# Design review: a minibinder for Negativicoccus succinicivorans single-stranded DNA-binding protein

The starting design is a 64-residue minibinder modelled with its first strand paired to a strand of the single-stranded DNA-binding protein from Negativicoccus succinicivorans.

Target: MNEVTLVGAIDGEIKAFQGERSTKASFRLVTSRTFNGKEFSDRHNIVLWGDKAQAAADHLTAGDVVMVKGRIGTRKYTKKDGTDAYITEITAYGIYKEVVGTNTNRDEVKVKASGLLKVNDEDIPF

Starting design: QRYFIPLGGNDEEVVYAAIQILMYRAERDESYRDYLIRFLEEVAKNYPNPDVREDARQYLEEVR

The binder's strand makes backbone hydrogen bonds to target Ile95, Lys97, Val99 and Gly101. Its first helix covers target Val7, Val65, Met67 and Tyr96, flanked by salt bridges to Lys69 and Glu98, while its second helix meets the target's C-terminal tail. All structures and effects on binding here come from computation, not experiment.

1. The mutant p.Arg2Leu + p.Glu42Met replaces a strand arginine that touches target Val100 and pairs with Glu98, and a second-helix glutamate with no regular partner. With the starting design as the baseline, it raises predicted affinity and becomes the working design. The pose shifts: binder Leu2 and Phe4 form backbone hydrogen bonds to target Val119 and Leu117, and binder Met42 meets target Ile124 and Pro125. Holding the tail alongside the strand probably outweighs the lost salt bridge, though neither mutation is tested alone.

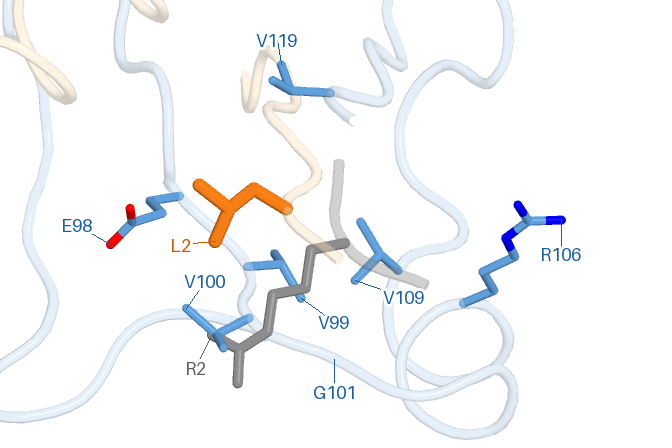
The p.Arg2Leu site, with the old side chain gray, the new one orange, and target residues including Glu98, Val100 and Val119 blue. Only one of the repeated predictions is pictured each time, with dashes for its possible hydrogen bonds; the discussion ignores those that don't recur across predictions.

2. In p.Gly8Leu + p.Phe39Tyr, the original strand glycine bonds to the backbone of target Ile95, and the second-helix phenylalanine rests against target Leu117 and Val119. As a result of these mutations, predicted affinity decreases sharply. The binder cannot be placed reliably, so no contacts explain the loss. Crowding at the strand's end or burial of the tyrosine hydroxyl could contribute.

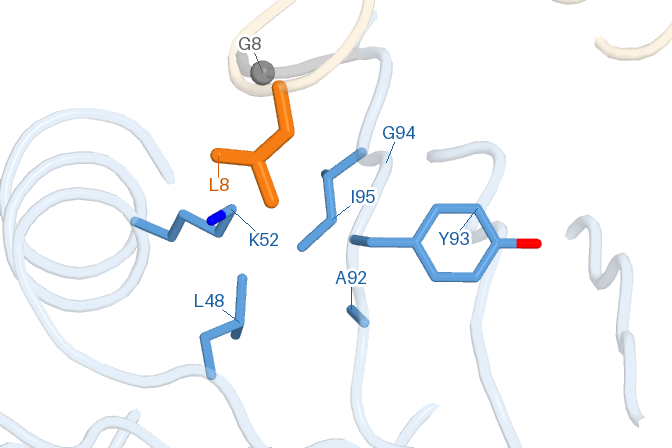
The p.Gly8Leu site with target Lys52, Tyr93, Gly94 and Ile95.

3. The pair p.Leu7Arg + p.Asp11Ser changes a strand leucine lying against target His59 and Leu60, and a first-helix aspartate hydrogen-bonded to target Ser114. Calculations indicate that it disfavors complex formation. In a shifted pose, binder Arg7 forms a salt bridge with target Asp123 and gives up the backbone bond to Ile95, while binder Ser11 finds no lasting partner. A charged side chain probably suits leucine's largely nonpolar site poorly.

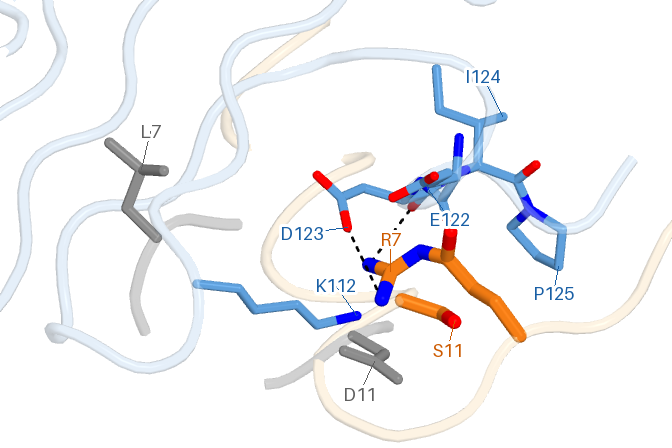
The p.Leu7Arg + p.Asp11Ser sites, with the old binder overlaid on the new pose, and target Lys112, Glu122 and Asp123.

4. In p.Val14Ile + p.Arg38Glu, the first-helix valine touches target Tyr96 and Leu117, and the second-helix arginine pairs with target Asp121. Modelled recognition of the target is poorer in this mutant. The pose moves, binder Ile14 only grazes target Tyr96, and binder Glu38 is disengaged. Charge reversal near the acidic tail may be responsible, as may isoleucine's shape.

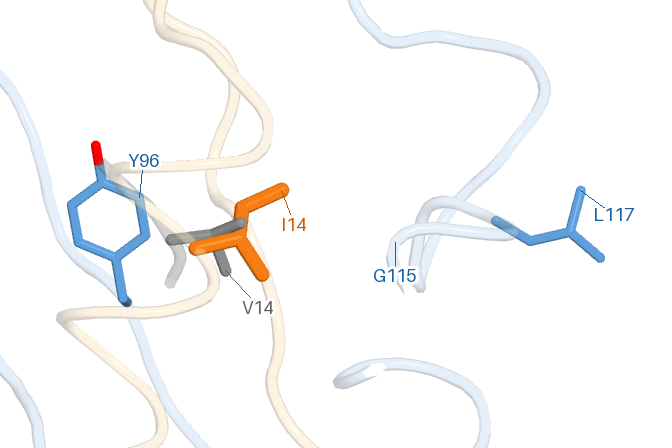
The p.Val14Ile site with target Tyr96, Gly115 and Leu117.

5. The mutant p.Pro6Asn + p.Asp34Pro alters a strand proline contacting target Tyr96 and Gly115, and a second-helix aspartate outside the interface. It is flagged as probably much tighter in the prediction and becomes the working design. Binder Asn6 stays against target Tyr96 and adds backbone hydrogen bonds with Ser114 and Gly115. Proline lacks a backbone NH, so restoring one plausibly improves pairing with the tail, although binder Pro34 could help without touching the target.

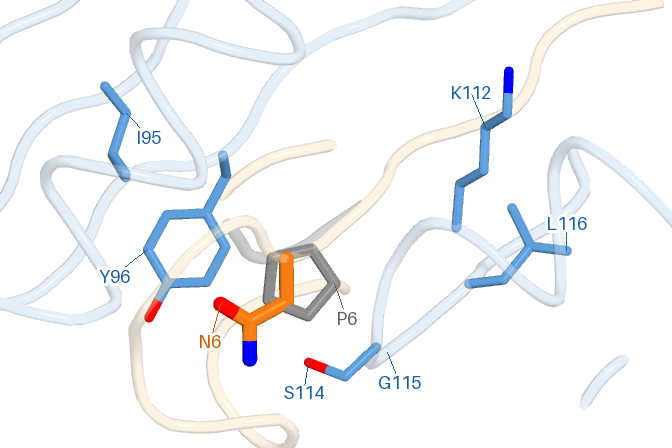
The p.Pro6Asn site with target Tyr96, Ser114 and Gly115.

6. In p.Ile5Trp + p.Tyr35Val, the strand isoleucine sits among target Lys97, Val99, Ala113 and Leu116, while the second-helix tyrosine skims target Val119. Relative to the working design, the pair greatly lowers predicted affinity. Binder Trp5 reaches toward target His59 and Leu60, and binder Leu7 loses its contact with that histidine. Binder Val35 remains marginal, so the likelier cause is the large indole intruding on its neighbor's site.

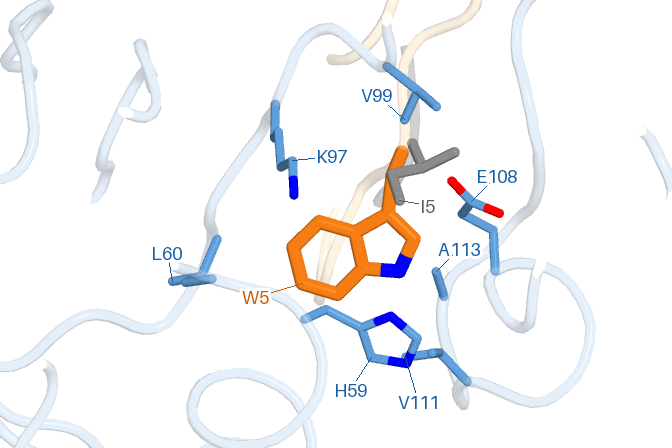
The p.Ile5Trp site with target His59, Leu60, Lys97 and Val99.

7. The pair p.Arg25His + p.Met42Leu replaces a first-helix arginine that touches target Val65 and forms a salt bridge with Glu98, and a methionine against target Ile124 and Phe126. As a result, computed affinity falls steeply. Binder His25 keeps the valine contact but offers the glutamate only a hydrogen bond, and binder Leu42 retains just the phenylalanine. Backbone bonds to target Leu117 and Val119 also disappear. The shorter, mostly neutral histidine is probably a poor substitute for arginine.

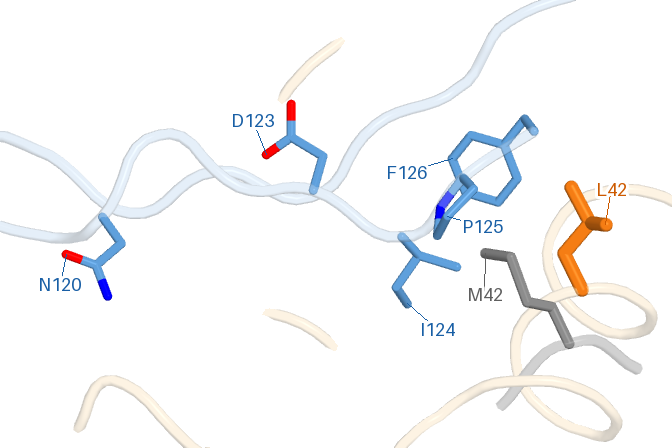
The p.Met42Leu site with target Ile124, Pro125 and Phe126.

8. In p.Leu7Tyr + p.Tyr32Glu, the leucine nestles among target His59, Leu60, Ile95 and Lys97, and the second-helix tyrosine brushes target Glu98. Calculations indicate that the pair strongly disfavors complex formation. Binder Tyr7 keeps its backbone bond but trades target Leu60 and Lys97 for Ala55, Lys112 and Ala113, suggesting that the ring does not fit leucine's site. Binder Glu32 makes no stable contact and may repel target Glu98.

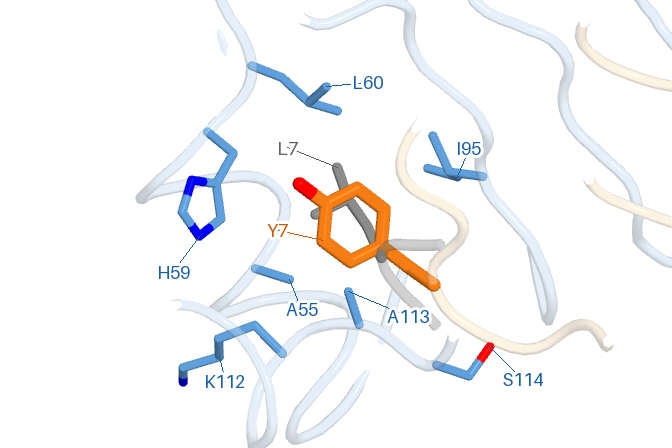
The p.Leu7Tyr site with target Ala55, His59, Leu60 and Ile95.

9. The mutant p.Tyr24Trp + p.Met42Trp changes a first-helix tyrosine covering target Val7, Gly8 and Val65, and the methionine against target Ile124 and Phe126. Predicted recognition is intact but no better, so the working design stays. Binder Trp24 covers the same patch, which apparently accepts either ring. Binder Trp42 loses hold of the tail, suggesting that those distal contacts matter little.

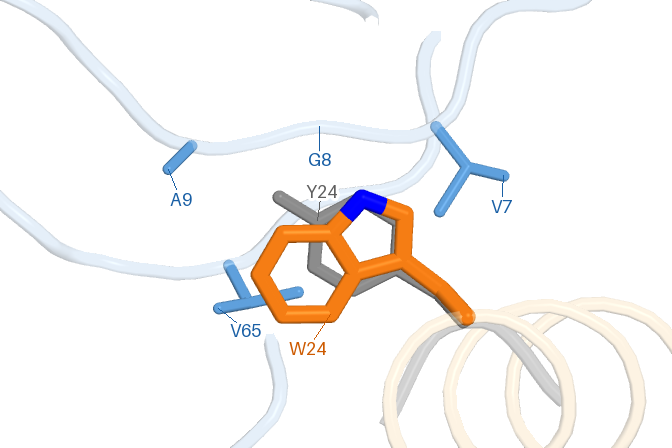
The p.Tyr24Trp site with target Val7, Gly8 and Val65.

10. In p.Glu13Asp + p.Val14Leu, the first-helix glutamate pairs with target Lys69 and touches Tyr96, while the valine contacts target Tyr96, Gly115 and Leu117. The prediction flags this mutant as probably tighter, and it becomes the working design. Binder Asp13 preserves the salt bridge, and binder Leu14 exchanges target Tyr96 for Leu116. Leucine's longer reach may seat the tail better, though the two effects are not separated.

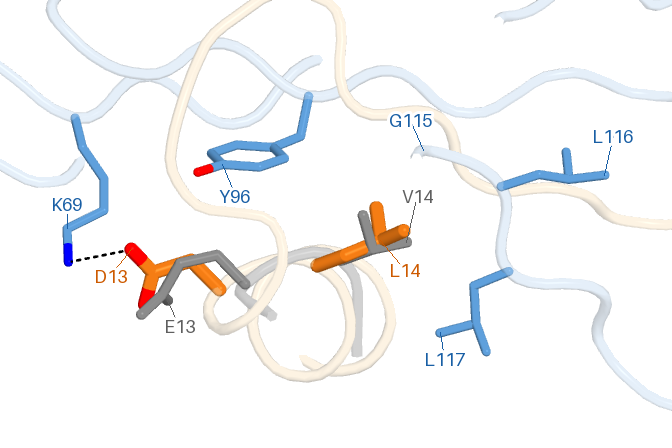
The p.Glu13Asp + p.Val14Leu sites with target Lys69, Tyr96, Leu116 and Leu117.

11. The pair p.Glu54Arg + p.Glu62Gln replaces third-helix glutamates that have no consistent target partner. It keeps predicted affinity at the working design's baseline and is not retained. Neither new residue engages the target, probably because this helix lies outside the interface.

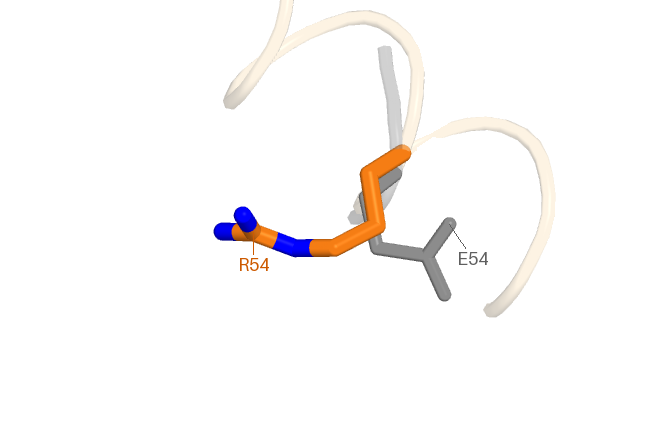
The p.Glu54Arg site, with no target residue near enough to draw.

12. In p.Tyr3Ala + p.Gly9Asp, the strand tyrosine lies against target Leu116 and Lys118, and the loop glycine lightly contacts target Lys52, Tyr93, Gly94 and Tyr96. As a result of the pair, expected affinity decreases greatly. Binder Ala3 keeps its backbone bond to target Val99 but loses Leu116, and binder Asp9 makes only glancing contacts. Backbone bonds to target Ile95 and Gly101 vanish. Losing the ring, glycine's flexibility or both may loosen the strand's ends.

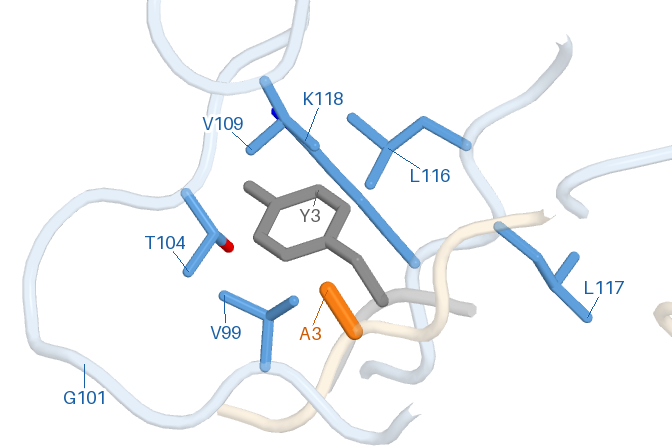
The p.Tyr3Ala site with target Val99, Leu116 and Lys118.

13. The mutant p.Ile5Leu + p.Phe39Leu alters the isoleucine against target Lys97, Val99 and Leu116, and the phenylalanine against target Leu117 and Val119. Calculations indicate that it is neutral toward complex formation, and it is set aside. Binder Leu5 keeps its predecessor's partners and adds target Val111, while binder Leu39 retains only target Val119. Both sites seem to tolerate a medium-sized hydrophobic residue.

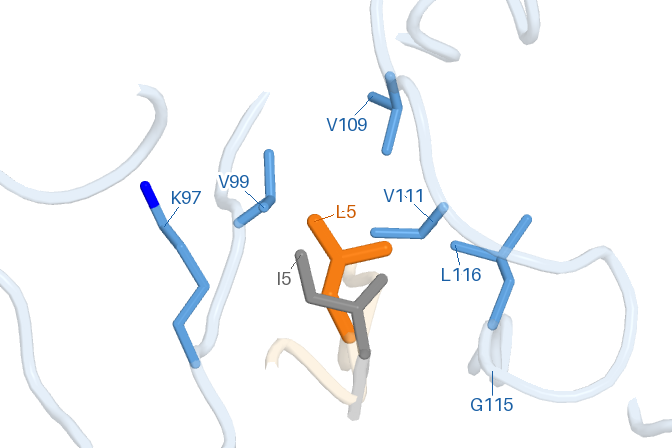
The p.Ile5Leu site with target Lys97, Val99, Val111 and Leu116.

14. In p.Asn10Asp + p.Ala26Leu, the loop asparagine bonds through its backbone to target Tyr96, and the first-helix alanine has no regular partner. Modelled recognition is essentially unchanged, and the working design stands. Binder Asp10 keeps the bond, presumably because it does not use the side chain, and binder Leu26 stays out of the interface.

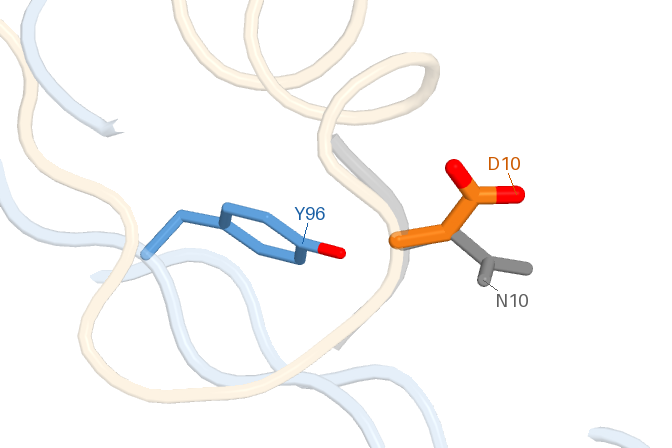
The p.Asn10Asp site with target Tyr96.

15. The pair p.Asn6Glu + p.Ile21Arg replaces the asparagine beside target Tyr96 and Gly115, and a first-helix isoleucine against target Val65, Val66 and Glu98. The prediction flags it as probably far looser than the working design. No dependable arrangement emerges, so contacts offer no explanation. Forcing arginine's charge onto the valine patch is a plausible cause, but the glutamate may also contribute.

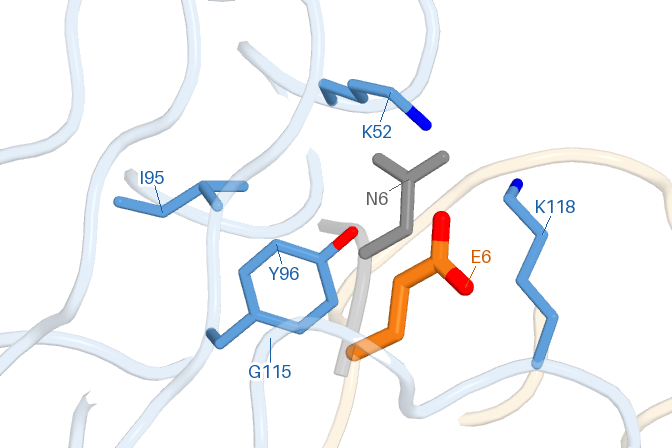
The p.Asn6Glu site with target Ile95, Tyr96 and Gly115.

16. In p.Ile5Leu + p.Val15Ala, the isoleucine again starts against target Lys97, Val99 and Leu116, while the first-helix valine just reaches target Leu117. The pair leaves predicted affinity at baseline and is not kept. Binder Leu5 holds target Val99 and Leu116, and binder Ala15 remains peripheral. Added helix contacts with target Met67 may offset binder Gly8's lost backbone bond.

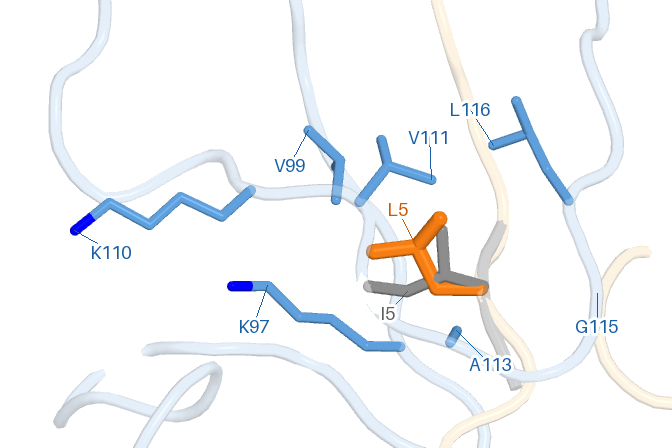
The p.Ile5Leu site with target Lys97, Val99 and Leu116.

17. The mutant p.Asn10Asp + p.Glu30Pro changes the asparagine whose backbone bonds to target Tyr96, and an unengaged second-helix glutamate. Computed affinity holds, and the working design is unchanged. Binder Asp10 preserves the bond and binder Pro30 stays clear of the target. New links from binder Asp11 to target Lys112 and Ser114 apparently add little.

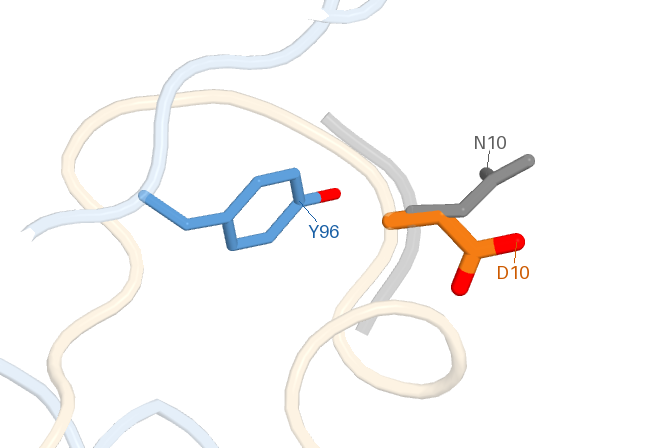
The p.Asn10Asp site beside target Tyr96.

The best design overall carries p.Arg2Leu + p.Pro6Asn + p.Glu13Asp + p.Val14Leu + p.Asp34Pro + p.Glu42Met. It is predicted to bind far better than the starting design, with a confidently modelled interface.

Final design: QLYFINLGGNDEDLVYAAIQILMYRAERDESYRPYLIRFLEMVAKNYPNPDVREDARQYLEEVR

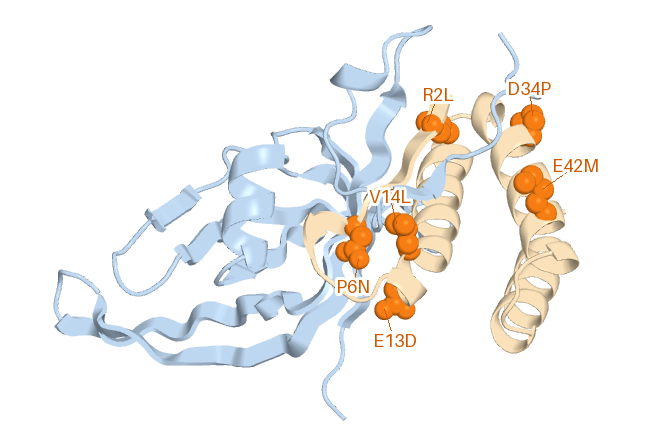
The final complex, with the target pale blue, the binder pale orange and side chains that differ from the start as orange spheres.

The predictions favor a binder strand paired on both edges, with target Ile95 to Gly101 on one side and Gly115 to Val119 on the other. Along that strand, they favor leucine at 2 and 7, tyrosine at 3, isoleucine or leucine at 5, and a residue with a backbone NH, such as asparagine, at 6. Glycine appears safest at 8 and 9.

On the binder's helices, the favored pattern is an acid at 13 for target Lys69, arginine at 25 for target Glu98, and an aromatic ring at 24 over target Val7 and Gly8. Leucine at 14 and phenylalanine or leucine at 39 support the tail, while isoleucine at 21 covers target Val65 and Val66.

The predictions argue against large rings at binder positions 5 and 7, arginine at 7 or 21, trimming position 3, histidine at 25 and an acid at 38. Because every mutant carries paired changes, these preferences for individual positions remain inferences.